Interviewer: What surface of the target does the binder cover?

Designer: The end of a helix, the loop after it, and neighbouring strands and loops on a Bacteroidota 3-hydroxyacyl-[acyl-carrier-protein] dehydratase. The binder is a nanobody. All structures and binding changes here are computed predictions, not observations.

Interviewer: The target sequence is: MELLNNFYKIINLYETESDKLLALVKIDKFHPIFKGHFPNHPVTPGVCTMQIIKELSEKWAGESLILKTARNVKFMAIINPELNEDVEFELQLEPVNDNEFSVKSTVSIENNPALKFSGIFQKV

The starting nanobody is: QVQLVESGGGVVQPGRSLRLSCAASGFKVRIFRVGWYRQAPGKQRELVAYIRSSGGETRYADSVKGRFTISRDNSKNTMYLQMNSLKPEDTAVYYCARVGLGIEFLGYWGQGTQVTVSS

Here is the predicted structure of the unmutated complex.
């Protein structure tokens, strides 16, 4: 099974009038990954958060994607699902050519940024 | 701002053909998955056909396969649905869409065009 199987659930997903994709995501605090990362101190791994960004981008694009370039990843706060089960994803997605999409994303807890990401996804 | 505008609906006799058009603005039809959905009275909206951006793969609902053809003209930023051998059960409002994955993602839909197939 994939590491992220049943890791999260999308509660809401929509695009705003300003062409941003917004998602409310619930992370499963009981997911086995948190037993190892870290015992009694659950921390959502940054790679899992980036995988969610990719999967939301795929839903927006209607195509399978792979991360081509990670330009900037800024960790600003820990995402502990026992403290904050609801995580807000904001994505600004745009085509850069026929096969590639630019993404800028802010991942937030209670309106406070926890991670900022920018990069390029490529169609598979 | 993404907009999709359908045209070409109407009332036709069984066995006839119609061609629906969808003019898109605010995005390029060659870049995104685009398709046609329909909704008959009292029924849920269902997929009719889509065309993928990568490779141009097309998919059709079983009920229209062999009778309907989806296509696009990237230079006009327009997609089409050629509907041949129309049947009364094809009666519905037809919507063109830029289609994400999953029905829960309510991206970009046109206002719809009515197709009525009756004697």
């Amino acid at each position: 099974m994939e590491l992220l199987n049943n890791f999260y659930k999308i509660i809401n997903l929509y695009e705003t009038e300003s062409d941003k994709l917004l998602a409310l995501v619930k992370i499963d605090k009981f997911h086995p990954i948190f037993k190892g990362h870290f015992p009694n101190h659950p921390v959502t791994p940054g790679v899992c958060t980036m995988q969610i960004i990719k999967e939301l981008s795929e839903k927006w694009a209607g195509e399978s994607l792979i991360l081509k370039t990670a330009r900037n990843v800024k960790f600003m706060a820990i995402i502990n699902p026992e403290l904050n089960e609801d995580v807000e994803f904001e994505l600004q997605l745009e085509p850069v050519n026929d096969n590639e999409f630019s993404v800028k994303s802010t991942v937030s807890i209670e309106n406070n940024p926890a991670l900022k990401f920018s990069g390029i996804f490529q169609k598979v | 701002q993404v907009q999709l505008v359908e045209s070409g609906g109407g009332v036709v006799q069984p066995g006839r053909s119609l061609r629906l058009s969808c003019a898109a603005s605010g995005f390029k039809v060659r870049i995104f998955r685009v398709g046609w959905y329909r909704q008959a009275p009292g029924k849920q909206r269902e997929l009719v056909a889509y065309i993928r951006s990568s490779g141009g793969e097309t998919r059709y609902a079983d009920s229209v396969k062999g009778r309907f053809t989806i296509s696009r003209d990237n230079s006009k930023n327009t997609m089409y649905l050629q509907m041949n051998s129309l049947k009364p059960e094809d009666t519905a409002v037809y919507y063109c869409a830029r289609v994400g994955l999953g029905i829960e993602f309510l991206g970009y839909w046109g206002q719809g065009t009515q197709v009525t197939v009756s004697s």

Numbering is sequential along each chain, with no antibody scheme. Round one makes the binder edits R30->Y, S54->Q and R98->W. Does predicted binding drop?

Designer: Yes, it drops. In the starting design, R30 in CDR1 forms a salt bridge with target D98, while binder S54 and R98 only graze the target. The variant cannot be placed reliably. Losing that charge pair may matter, but the edits are not separated. The start remains the working design.

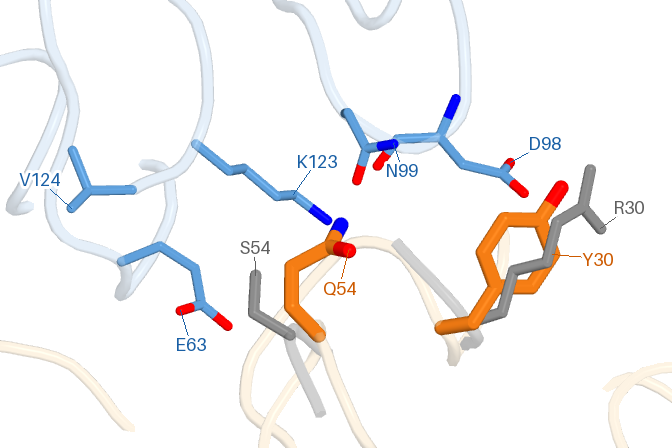
S54->Q and R30->Y are overlaid on the earlier pose near target E63, D98 and K123, with old side chains gray, new ones orange and target residues blue. Only one of the repeated predictions is pictured each time, with dashes for its possible hydrogen bonds; a bond that most other predictions lack is treated as absent in the text.

Interviewer: How does predicted affinity change with R33->P, E57->D and E104->D?

Designer: It rises, and all three edits carry forward. In CDR1, R33 lay against target G62 and hydrogen bonded to its backbone. Proline gives up that bond but rests against both target G62 and E63. Binder positions 57 and 104 make no steady contact before or after, so proline is a plausible contributor, though it is not isolated.

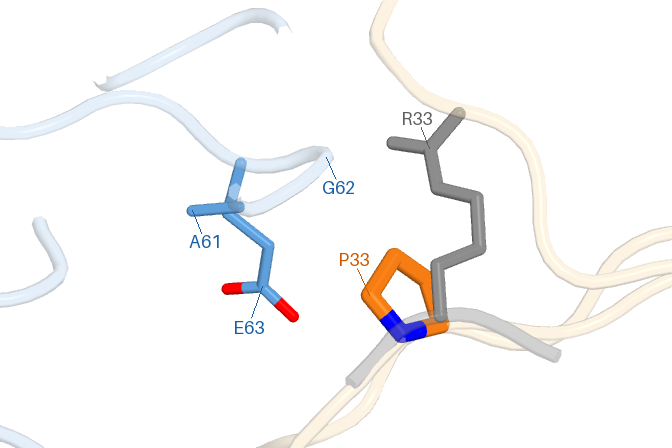
R33->P is shown beside target A61, G62 and E63.

Interviewer: Are R30->W, D104->Q and Y108->N together beneficial, detrimental or neutral?

Designer: Strongly detrimental, by prediction. The edits remove the charge that R30 pairs with target D98 and the CDR3 tyrosine that hydrogen bonds to target E15. Binder D104 had no stable partner. No trustworthy pose emerges to show which loss matters.

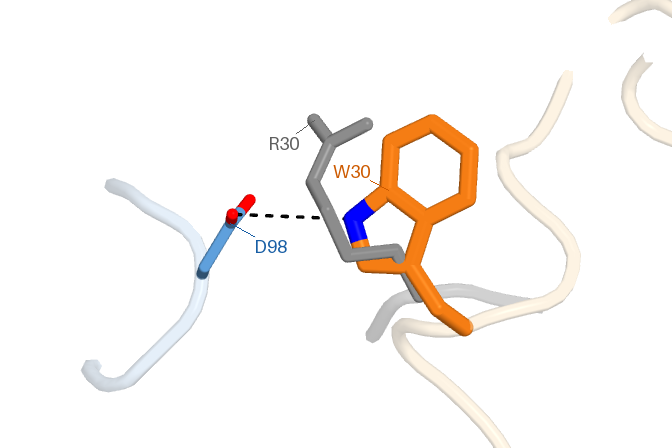
R30->W is shown with target D98.

Interviewer: Does P33->A alone lower predicted binding?

Designer: Yes, so proline stays. Alanine still touches target G62 but loses E63, and a new hydrogen bond from binder R52 to the backbone of target V124 does not compensate. Proline's ring may fit this surface better, or hold CDR1 in a useful shape.

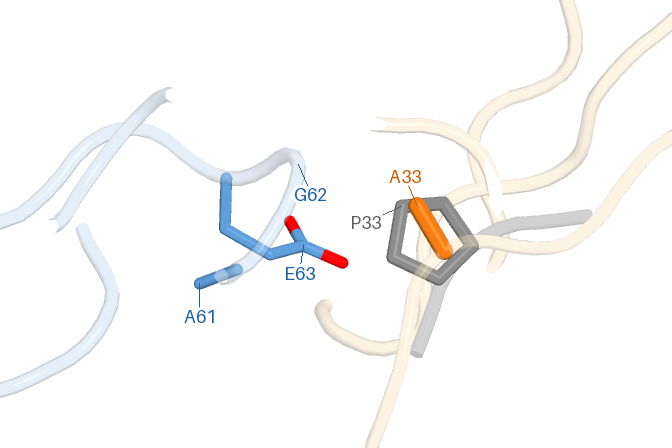
P33->A is shown beside target A61, G62 and E63.

Interviewer: What happens to predicted affinity with Y50->W, S53->T and S54->Y in CDR2?

Designer: It falls sharply. Binder S53 was hydrogen bonded to target E63 and K123, while Y50 and S54 only brushed the surface. Every replacement is larger, so crowding is possible, but there is no dependable pose to confirm it.

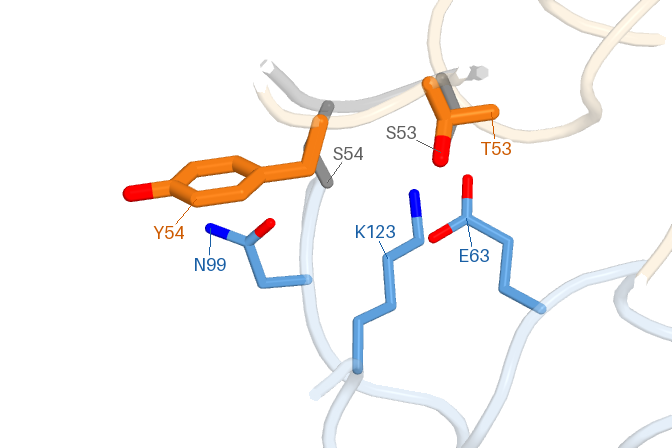
S54->Y and S53->T are overlaid on the earlier pose near target E63, N99 and K123.

Interviewer: Which label fits S53->N alone: beneficial, detrimental or neutral?

Designer: Detrimental, with a large predicted loss. Serine bonds to target E63 through both backbone and side chain, and also to target K123. Asparagine can form hydrogen bonds too, yet this variant has no convincing placement. I infer that the site needs serine's small size and exact reach.

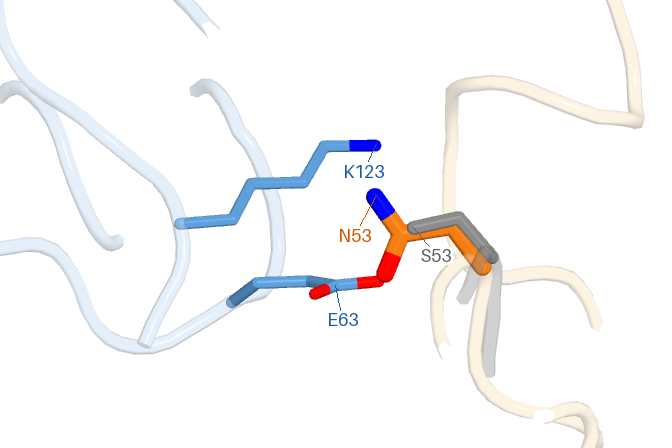
S53->N is overlaid on the earlier pose beside target E63 and K123.

Interviewer: Take G56->S, L101->E and F105->L. Does modelled binding drop?

Designer: Yes, steeply. In CDR3, L101 rested against target E58, and F105 against target I10 and L13, while G56 in CDR2 had no lasting contact. A glutamate near target E58 could be repelled, although the variant's pose is uncertain and any of the edits could contribute.

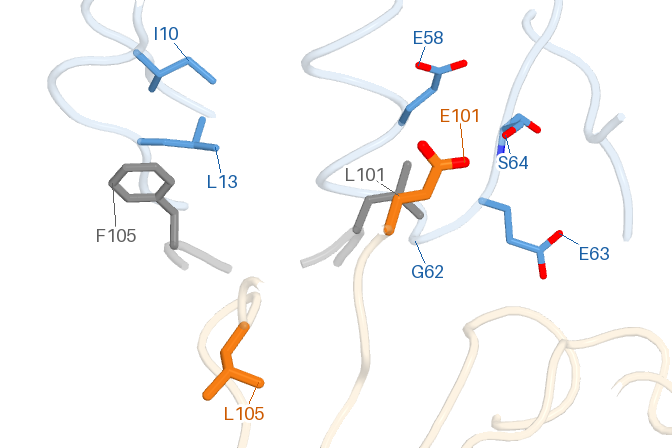
L101->E and F105->L are overlaid on the earlier pose near target I10, L13 and E58.

Interviewer: Describe the change in predicted affinity from G100->R.

Designer: It rises, and the edit joins the working design. This CDR3 glycine only skimmed target K59 and G62. Arginine reaches target E15, lying against it and forming a salt bridge. The pose also shifts: binder R98 meets target W60, and binder I103 meets target L13 and Y14. Binder P33 and R52 lose contacts with target E63, and binder Y108 loses its bond to E15. The new charge pair probably helps, as may the rearrangement.

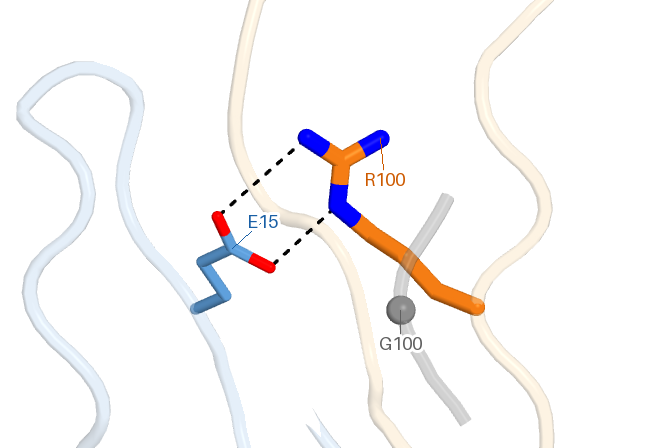
G100->R is shown with target E15, with the old binder overlaid on the new pose.

Interviewer: How would you label I31->K, G102->W and Y108->H?

Designer: Heavily detrimental in the prediction. Binder I31 sat against target D98 and F101, with a backbone hydrogen bond to target K123. Binder G102 lightly touched target L13, and binder Y108 had a backbone bond to target E17. A charged lysine may suit the target's phenylalanine poorly, but without a reliable pose that remains a guess.

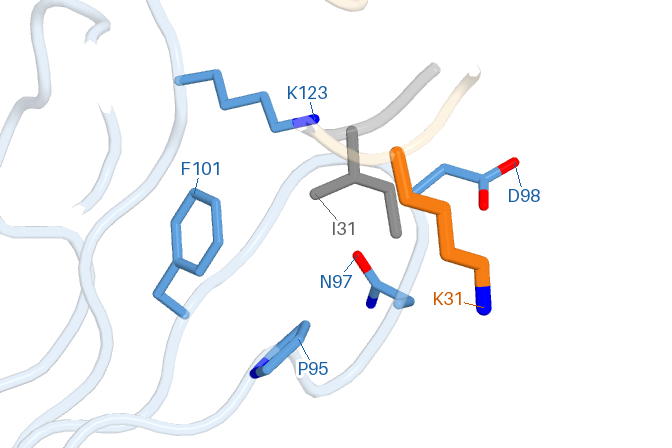
I31->K is shown among target P95, D98, F101 and K123.

Interviewer: Does predicted binding drop with K28->R, I31->K and F105->N?

Designer: Yes, by a wide margin, and the placement is again unresolved. Binder K28 had a salt bridge to target D98, and binder F105 leaned on target E15. Arginine keeps the charge, whereas asparagine gives up the aromatic surface. The recurrence of I31->K casts suspicion on it without isolating it.

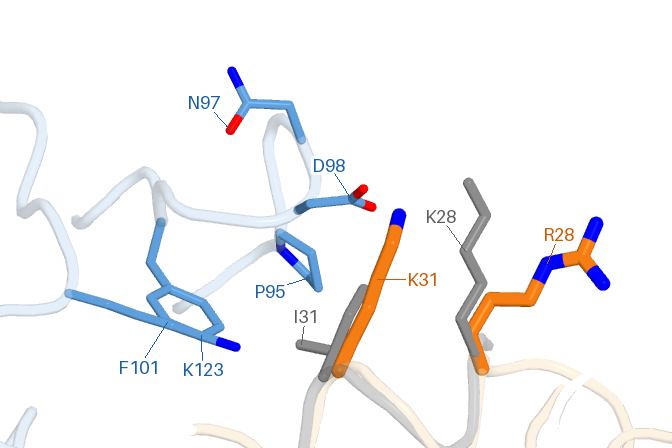
I31->K and K28->R are shown near target P95, D98 and F101.

Interviewer: How does predicted affinity respond to F32->L?

Designer: It falls, so phenylalanine stays. This CDR1 ring nestles among target W60, A61, P95 and F101. Leucine keeps the others but misses P95. Binder R30 and I31 also lose their packing against target D98 and F101, respectively. Gains elsewhere, including a restored salt bridge from binder R52 to target E63, do not make up for it. The broader ring seems to fill this hydrophobic patch better.

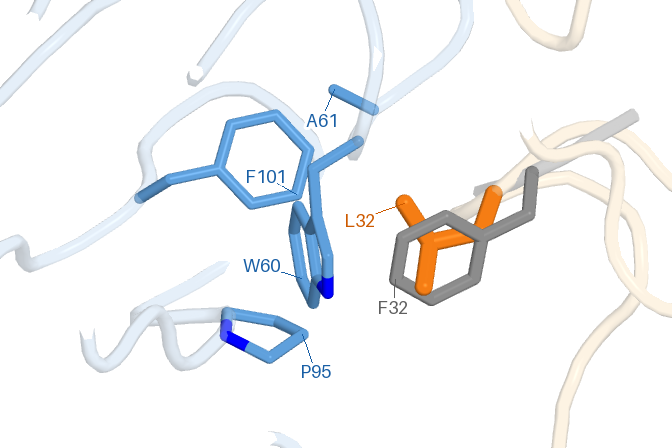
F32->L is shown among target W60, A61, P95 and F101.

Interviewer: Choose a label for R30->D, S54->H and L106->Y.

Designer: Detrimental, with a steep predicted decline. Binder R30 paired with target D98, and binder S54 hydrogen bonded to target E63. In CDR3, L106 touched target Y14 and shared a backbone bond with target E15. Aspartate could turn attraction to D98 into repulsion, but no credible pose is available to check that.

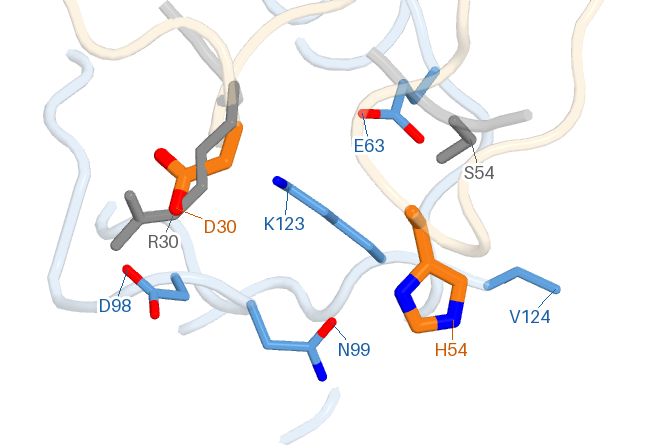
S54->H and R30->D are shown near target E63, D98 and K123.

Interviewer: Judge P33->Q, S53->H and R98->N. Does computed binding drop?

Designer: Yes, greatly, leaving no clear pose. Binder P33 touched target G62, and binder S53 bonded to target E63. Binder R98 made a salt bridge with target E15 and both touched and hydrogen bonded to target W60. Earlier single edits show that positions 33 and 53 are sensitive, so several losses may combine.

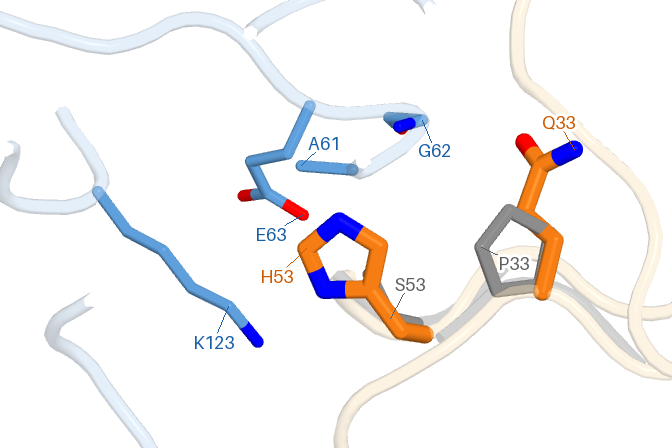
S53->H and P33->Q are overlaid on the earlier pose near target G62, E63 and K123.

Interviewer: What do L101->W, G102->A and F105->L do to predicted affinity?

Designer: It rises, and all three enter the working design. Binder L101 had no steady contact by this stage. In a shifted pose, tryptophan spreads over target E58, K59, G62, E63 and S64, with hydrogen bonds to the backbones of K59 and G62. Binder A102 meets target K59, where glycine only grazed target L13. Position 105 trades target E15 for L13, Y14 and L21, a hydrophobic setting that should suit leucine.

Binder P33 and R52 regain target E63, though some contacts go, including binder S54's bond to it. Tryptophan's broad face is an appealing explanation, but the gain belongs to the set. F105->L also appeared in a much poorer variant, so its company matters.

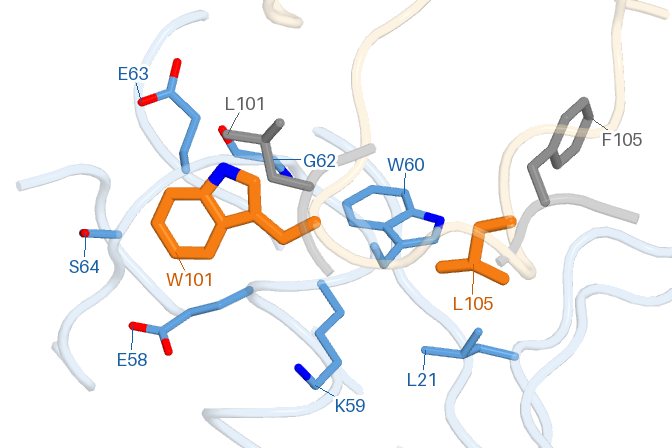
F105->L and L101->W are shown near target L21, E58, K59 and G62, with the old binder overlaid on the new pose.

Interviewer: Is I31->F beneficial, detrimental or neutral?

Designer: About neutral in the prediction, so isoleucine stays. Both residues touch target P95 and keep the backbone bond to target K123. Phenylalanine exchanges target F101 for N97 and D98, apparently an even trade despite some added contacts elsewhere.

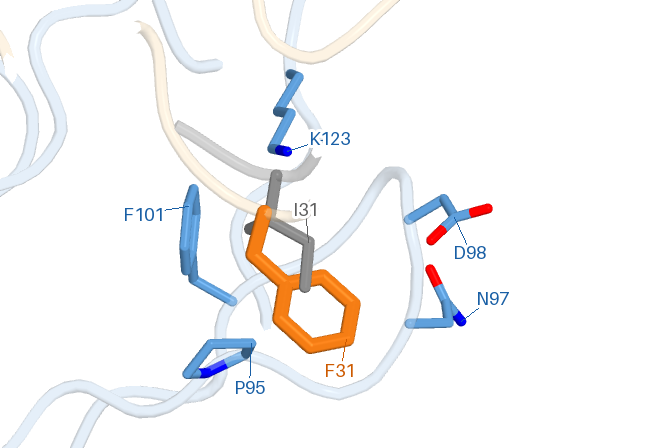
I31->F is shown among target P95, N97, D98, F101 and K123.

Interviewer: Which design is best overall?

Designer: The one carrying R33->P, E57->D, G100->R, L101->W, G102->A, E104->D and F105->L. Its predicted binding is far better than the start's, and its modelled interface is moderately confident.

Its sequence is: QVQLVESGGGVVQPGRSLRLSCAASGFKVRIFPVGWYRQAPGKQRELVAYIRSSGGDTRYADSVKGRFTISRDNSKNTMYLQMNSLKPEDTAVYYCARVRWAIDLLGYWGQGTQVTVSS

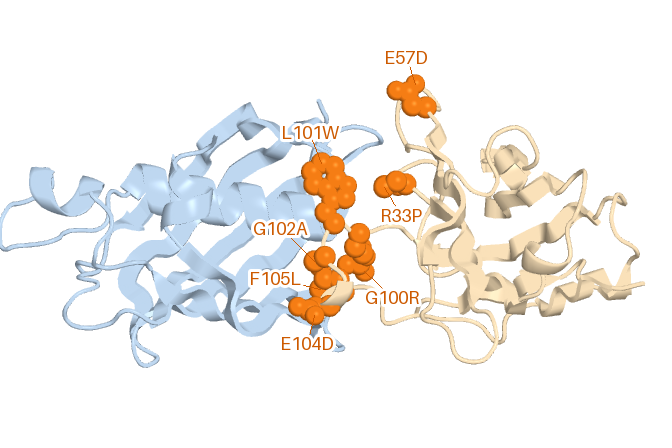
The whole final complex shows the target in pale blue and the binder in pale orange, with side chains that differ from the start as orange spheres.

Interviewer: What does this target want from a binder?

Designer: The predictions favor an aromatic F32 against target W60, P95 and F101, a proline at 33 beside target G62, a small S53 bonding to target E63 and K123, and a positive R100 facing target E15. Single edits support each of these. Binder position 31 accepts either isoleucine or phenylalanine.

Combined edits give less direct support for R30 opposite target D98, a broad W101 and small A102 over the target's helix end, and a hydrophobic L105 against target L13, Y14 and L21. Binder R52 adds a salt bridge to target E63, and binder R98 bonds to target W60's backbone.

The predictions argue against shrinking binder positions 32 or 33, or enlarging 53. More tentatively, they disfavor removing the positive charge at 30, or placing lysine at 31, bulk at 54 or glutamate at 101.